# Designing an antibody Fv against ribosomal protein bS16

The target is bS16, a protein of the small subunit of the bacterial ribosome.

Target sequence: MAVRIRLRRMGAKKRPYYRLVVADSRVPRDGSYIEAIGSYDPMTEPAVIKVDVEKALLWLSRGAQPSDSARQVLEKAGVLEKYKSGTAAGSGEEGEQNGALAGAGAQDGGTN

The starting binder is an antibody Fv, with VH and VL each numbered sequentially.

Starting design: VH: QVQLQESGPGLVAPSQSLSITCTVSGFSLTDYGVNWVRQPPGKGLEWLGMIADVGIINYNSALKSRLSISKDNSKSQVFLKMNSLHTDDTARYYCARQRGRSLLYWGQGTTLTVSS VL: DIVLTQSPASLSASVGETVTITCRASGNIDGHLAWYQQKQGKSPQLLVYSASKLEDGVPSRFSGSGSGTQYSLKINSLQPEDFGSYYCQHMDIETLTFGGGTKLEIK

Structure prediction before any mutation:
Amino acid sequence: MAVRIRLRRMGAKKRPYYRLVVADSRVPRDGSYIEAIGSYDPMTEPAVIKVDVEKALLWLSRGAQPSDSARQVLEKAGVLEKYKSGTAAGSGEEGEQNGALAGAGAQDGGTN
Amino acid sequence: QVQLQESGPGLVAPSQSLSITCTVSGFSLTDYGVNWVRQPPGKGLEWLGMIADVGIINYNSALKSRLSISKDNSKSQVFLKMNSLHTDDTARYYCARQRGRSLLYWGQGTTLTVSS
Amino acid sequence: DIVLTQSPASLSASVGETVTITCRASGNIDGHLAWYQQKQGKSPQLLVYSASKLEDGVPSRFSGSGSGTQYSLKINSLQPEDFGSYYCQHMDIETLTFGGGTKLEIK
Repeated sequence: MAVRIRLRRMGAKKRPYYRLVVADSRVPRDGSYIEAIGSYDPMTEPAVIKVDVEKALLWLSRGAQPSDSARQVLEKAGVLEKYKSGTAAGSGEEGEQNGALAGAGAQDGGTN
Repeated sequence: QVQLQESGPGLVAPSQSLSITCTVSGFSLTDYGVNWVRQPPGKGLEWLGMIADVGIINYNSALKSRLSISKDNSKSQVFLKMNSLHTDDTARYYCARQRGRSLLYWGQGTTLTVSS
Repeated sequence: DIVLTQSPASLSASVGETVTITCRASGNIDGHLAWYQQKQGKSPQLLVYSASKLEDGVPSRFSGSGSGTQYSLKINSLQPEDFGSYYCQHMDIETLTFGGGTKLEIK
């Protein structure tokens, strides 16, 4: 429970977007973070989501807990589905899992 | 085909609470943010707040203590709640879908009158 | 937070005239400005985004310009359907702000 994945607002007016970060849960939301693993820009058309899939899967396997909005970012990027498939291989039913590495094929398609 | 439609109570007494529902069609709430805007009679537009496609919520800071925005993605509904109403809250209330940094699609609005 | 100051607050003009409405931002908004038209009793409609880009279906007699803190909407050769209210708008990551509006009335 010490590590979270969350959206951090970028402060500069030139780049008004969110960074998807891994941070210690004891650190304030605008404090330091361990690693950036993606970005979310809600002010483009369409909104832009970029996620380093390999890093995201690694941190999820280490038990990092996404916030509600970070979870939706990870879901839209296909990360959560890939994580569940990697942990439920060989089963026909949903499985609860807290850590298994899926075969990583980073699929960062760029949306512009 | 993109549509937004507001529905609300029409008339509410002072000190009561407002609930307005924005029902959307032609797009998914998981793909677009929705903004709430009001307009008092004969006056300009005032932004109230928004809920993003990924669920981030932002409020007009002057009204934040009285506002609550939420949504149900599966029902294609966005909700606006406002507490402690007073006569200055009389306005037409709109929901609008975000497109980039602007609001391309608007509902027709619903009128709220706050009167004893 | 950015404040948008629109001028004039009201304006009377005749069909065929050219008018200009201005919007001043309290700080640099880097061209991130939109213009809306609202006819009496109707919802606002987007005219211009990104300071100068016309939304699809908007007549070419409308044009937006400006940079930094100073922006304008110009309407060439006014038509009867152009009378109504006009609003500028800026959106930041956490806030959205409208100008105070300009009523454009037939003379």

The site spans target strands carrying L7, R9, Y17, Y18 and Y40, a loop from P42 to E45, and a helix bearing Q72, V73 and K76. CDR-H2 meets Y40 and the helix, CDR-H3 meets the loop, and CDR-L3 lies against R9 and Y18. All structures and outcomes here are computed rather than measured, so every effect on binding is a prediction.

## The VH loops, from Y40 to the helix

In which direction does VH Q98Y/R101H shift affinity for the target?

Result: Sharply downward, by prediction. In the starting design, VH Q98 grazes target P42 and M43, while VH R101 packs against M43. The mutant has no reliable pose. A bulky tyrosine and a shorter histidine may fit this loop poorly, but their effects cannot be separated.

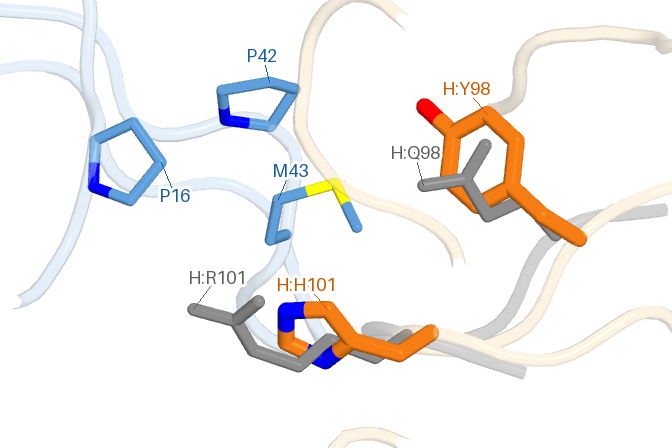
VH R101H and Q98Y near target P16, P42 and M43, with old side chains gray, new ones orange and target residues blue. These views use one predicted model apiece and draw its polar contacts as dashes; the description keeps to bonds found in a majority of the models.

Is VH D53A/VL N28L worth making?

Result: Probably not; binding is predicted to fall. VH D53 packs against target Y40, hydrogen-bonds to it and forms a salt bridge with K76. Alanine does none of this and only brushes Q72, although VH D31 picks up a bridge to K76. VL position 28 makes no steady contact either way, so the lost carboxylate is the likelier cause.

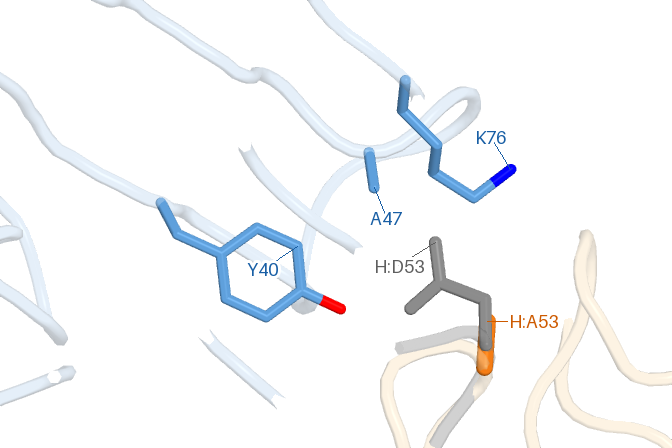
VH D53A with target Y40, A47 and K76.

Can VH Y32H/G100E be ordered without fear of losing binding?

Result: No, a large drop is predicted. VH Y32 lightly touches target E45, and VH G100 skims P42 through E45. The mutant cannot be placed with confidence. Glutamate may crowd the loop and repel E45, though the histidine could also contribute.

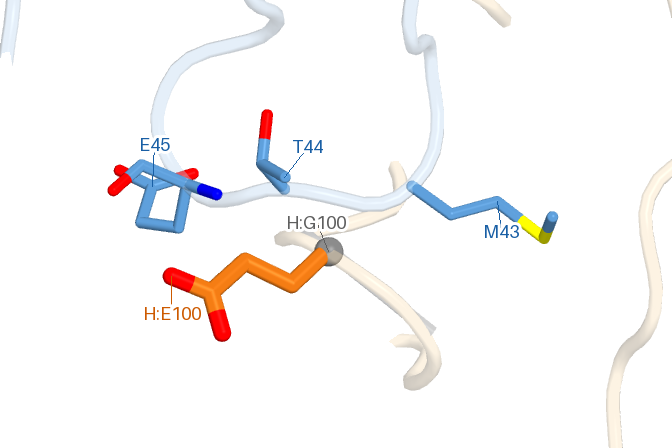
VH G100E, laid onto the earlier design's pose, with target M43, T44 and E45.

If VH Y32G/V54P were built, would it beat the best design so far?

Result: Probably not; it is predicted to fall far short. VH V54 nestles among target Y40, Q72 and V73, and its backbone hydrogen-bonds to Q72. Proline lacks a backbone NH and may distort CDR-H2, while glycine removes the ring beside E45. With no dependable pose, both explanations remain inferences.

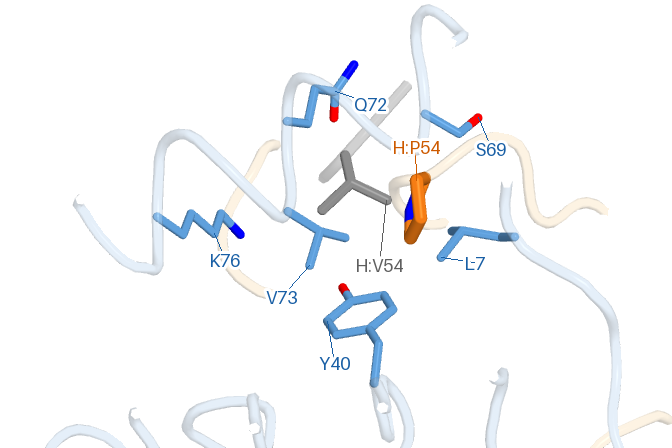
VH V54P with target L7, Y40, S69, Q72, V73 and K76.

Is binding gained or reduced with VH A52L/R99F?

Result: Gained, by prediction. VH A52 scarcely reaches target Y40, whereas leucine packs against P42, a natural nonpolar partner. VH F99 lies against E45, as the arginine did. Two hydrogen bonds also appear, from VH Q98 to the P42 backbone and from the VH G100 backbone to E45. The pair seems to seat the target loop more snugly, and both mutations are carried forward.

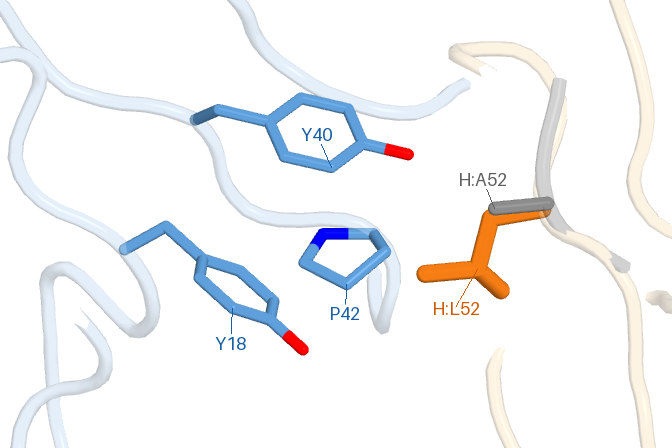
VH A52L with target Y18, Y40 and P42.

## The VL loops and the surface around R9

For VL D30Y/I93L, which way does binding move?

Result: Upward; predicted binding improves. VL D30 has no steady contact, but tyrosine packs against target K13 and K14, whose long carbon chains suit a ring. At VL 93, leucine keeps isoleucine's contacts with R9, Y17 and Y18 and adds P16, P42 and M43, perhaps because it branches farther from the backbone. Either mutation could account for the gain, and both are kept.

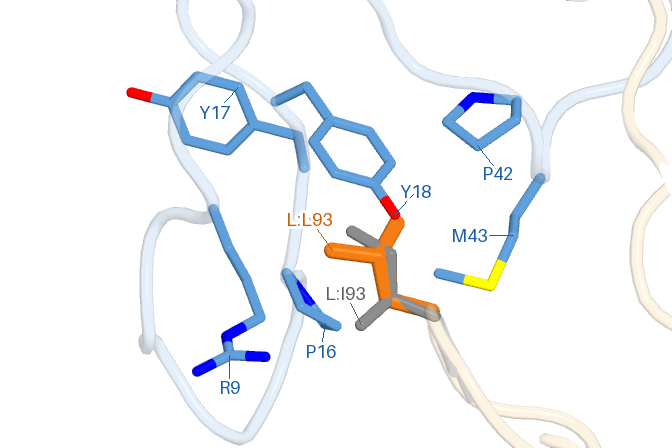
VL I93L, with the old binder laid onto the new pose, beside target R9, P16, Y17, Y18, P42 and M43.

In which direction does VL E55A/M91R shift affinity?

Result: Upward; affinity is predicted to rise. VL M91 by now only grazes target M43, while arginine packs against it. Nearby, VL E94 gains a hydrogen bond to Y18 and a salt bridge with R29, which may explain part of the benefit. VL 55 makes no steady contact before or after, so the contacts do not reveal its role. This mutant becomes the best design so far.

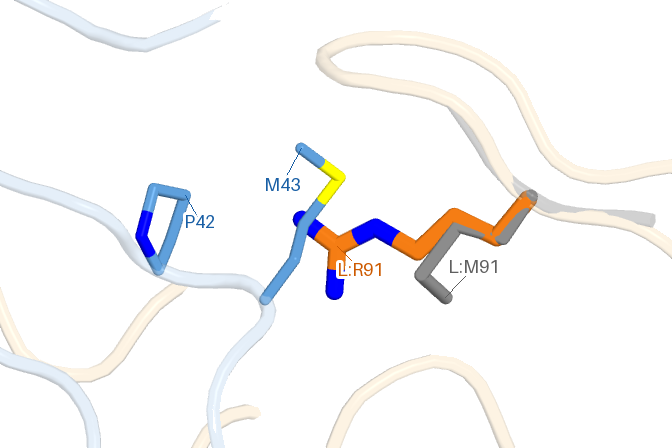
VL M91R with target P42 and M43.

Is VH I57Y/VL E94L worth making?

Result: Probably not; a steep fall in binding is predicted. VL E94 pairs with target R9 and R29 and hydrogen-bonds to Y18. Leucine can do neither and only brushes R9 and Y18. VL R91 also loses its packing on M43. VH 57, previously without steady contact, reaches D108 and G109 as tyrosine, but this glycine-rich target tail is probably too flexible to compensate.

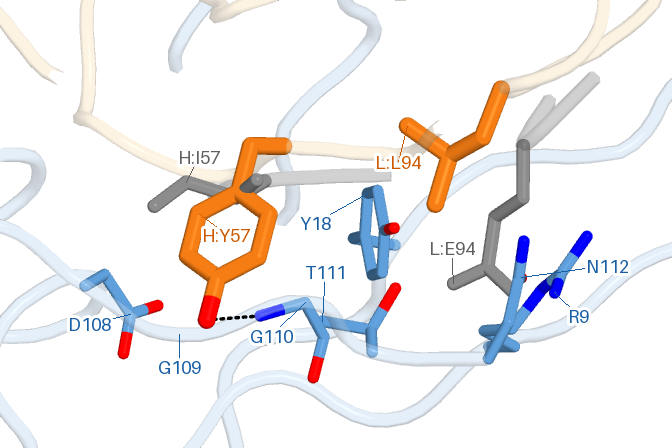
VL E94L and VH I57Y with target R9, Y18 and D108 through N112.

## CDR-H2 and the surrounding loops

Can VH V54W/VL Y30D be ordered without fear of losing binding?

Result: No, predicted binding drops heavily. Tryptophan adds target I49 and K76 to valine's contacts, but the pose shifts. VH D53 loses its bridge to K76, which passes to VH D31, and VH Y32 loses a hydrogen bond to E45. VL D30 also gives up tyrosine's packing on K14. The large ring may push the binder out of register, so touching more residues need not help.

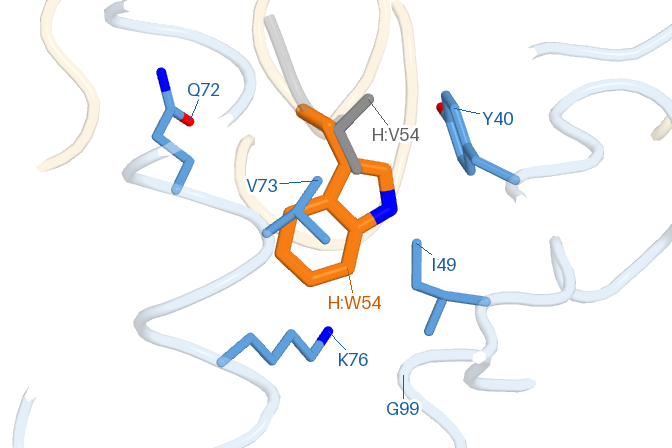
VH V54W, with the old binder laid onto the new pose, beside target Y40, I49, Q72, V73, K76 and G99.

If VH L52K/R97S were built, would it beat the best design so far?

Result: Probably not; it is predicted to trail badly. VH L52 packs against target P42, and VH R97 lightly touches E45. No trustworthy pose emerges for the mutant. Lysine may bury a charge in a nonpolar spot, and serine may deprive CDR-H3 of support at its base.

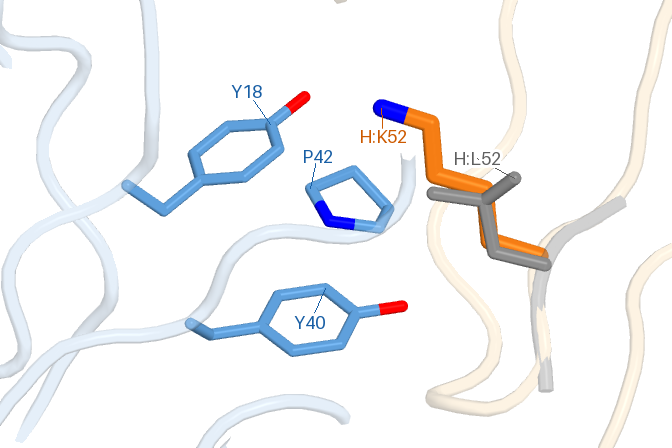
VH L52K, laid onto the earlier design's pose, with target Y18, Y40 and P42.

Is binding gained or reduced with VH L52W/VL E94W?

Result: Greatly reduced, by prediction. The mutant's placement is uncertain. Tryptophan may be too large for leucine's space beside target P42, and at VL 94 it cannot replace the salt bridges with R9 and R29. Either could be enough.

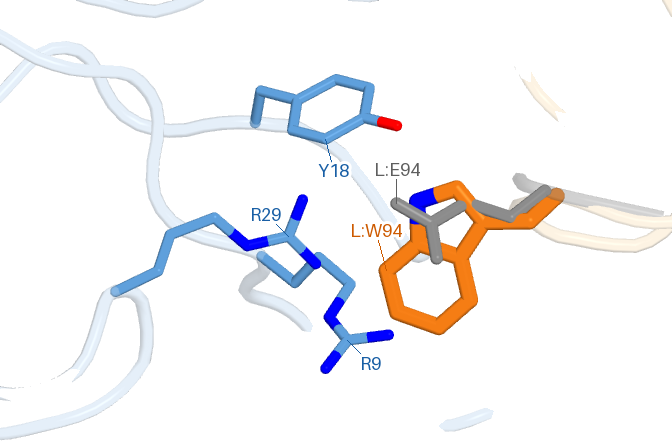
VL E94W, laid onto the earlier design's pose, with target R9, Y18 and R29.

For VH L52F/VL D92N, which way does binding move?

Result: Downward; predicted binding deteriorates. Phenylalanine keeps leucine's contact with target P42 and adds Y18 and Y40, while VL 92 just grazes M43 in both forms. However, VL E94 loses its bridge to R29. The extra bulk or the removed charge may disturb that pairing.

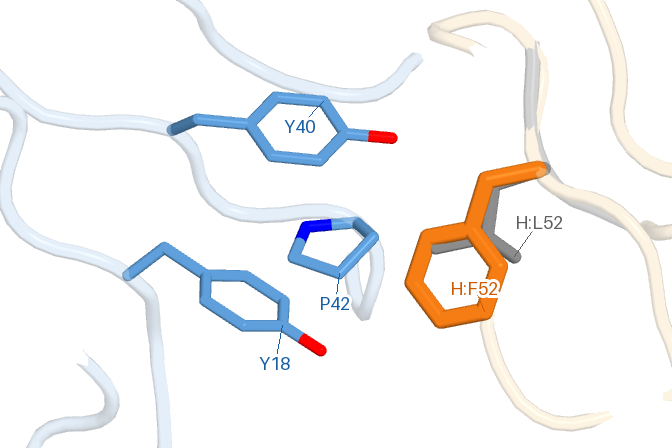
VH L52F with target Y18, Y40 and P42.

In which direction does VL Y30D/R91F shift affinity?

Result: Downward; affinity is predicted to drop. VL F91 packs against target M43 as arginine does, but VL E94 loses its bonds to Y18 and R29. Those bonds arrived with the mutant containing R91, so arginine may help position CDR-L3. VL D30 only brushes K14, though VL N28 now packs there, and the loss of tyrosine may also matter.

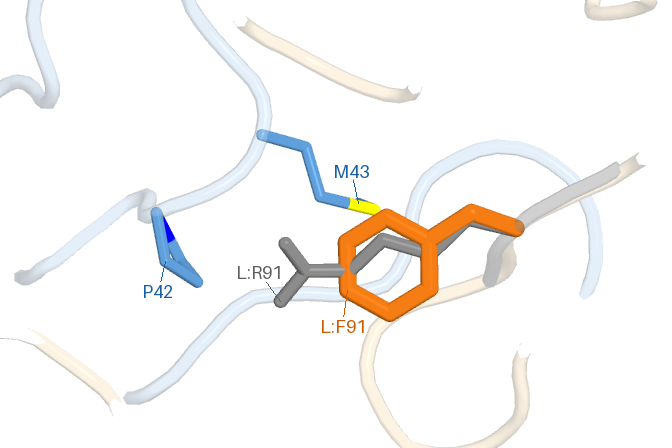
VL R91F with target P42 and M43.

Is VH G55H/Q98G worth making?

Result: Probably not; binding is predicted to fall sharply. Glycine at VH 98 removes the side chain that hydrogen-bonds to the target P42 backbone. VH G55 has no steady contact but may permit a tight CDR-H2 turn that histidine resists. The mutant yields no reliable pose to distinguish these ideas.

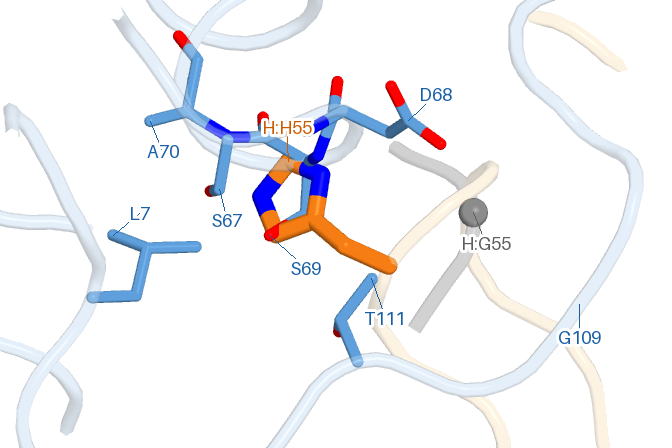
VH G55H, laid onto the earlier design's pose, with target L7, S67 through A70, G109 and T111.

Can VH R101S/VL L93R be ordered without fear of losing binding?

Result: No, a large loss is predicted. VL R93 hydrogen-bonds to the backbones of target M10 and Y17, but it brings positive charge close to R9 and gives up leucine's packing on P42 and M43. VH S101 scarcely reaches M43, where arginine packed. The pose shifts, and VL E94 loses its bonds to Y18 and R29. Repulsion and poorer packing plausibly outweigh the new bonds.

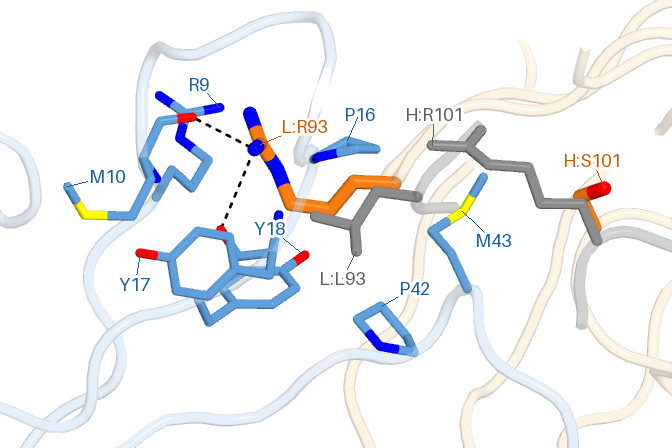
VL L93R and VH R101S with target R9, M10, P16, Y17, Y18, P42 and M43.

## The whole interface

The best design overall carries VH A52L/R99F and VL D30Y/E55A/M91R/I93L. It is predicted to bind far better than the starting design, with a confidently modelled interface.

Final design: VH: QVQLQESGPGLVAPSQSLSITCTVSGFSLTDYGVNWVRQPPGKGLEWLGMILDVGIINYNSALKSRLSISKDNSKSQVFLKMNSLHTDDTARYYCARQFGRSLLYWGQGTTLTVSS VL: DIVLTQSPASLSASVGETVTITCRASGNIYGHLAWYQQKQGKSPQLLVYSASKLADGVPSRFSGSGSGTQYSLKINSLQPEDFGSYYCQHRDLETLTFGGGTKLEIK

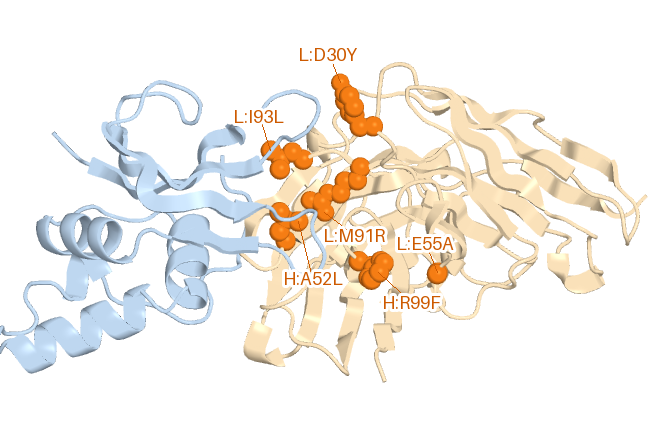
The final complex, with the target pale blue, the binder pale orange and side chains that differ from the start as orange spheres.

Because the mutations come in pairs, preferences at single positions remain inferences. The predictions favor medium-sized aliphatic side chains at the center: VH L52 on target P42, VH V54 and I56 around Y40, and VL L93 between Y18 and M43. They also favor two acidic anchors, VH D53 for target Y40 and K76, and VL E94 for R9, Y18 and R29.

Along the target loop, the preferred design uses VH Q98 to hydrogen-bond to the P42 backbone, VH Y32, F99 and G100 to meet E45, and long arginines at VH 101 and VL 91 to pack against M43. At the edge, VL Y30 offers a ring to K14.

The predictions argue against removing either acidic anchor, putting bulky rings at VH 52 or 54, placing positive charge at VH 52 or VL 93, and replacing the glycines at VH 55 and 100. Added contacts appear to help only when the existing polar network stays intact.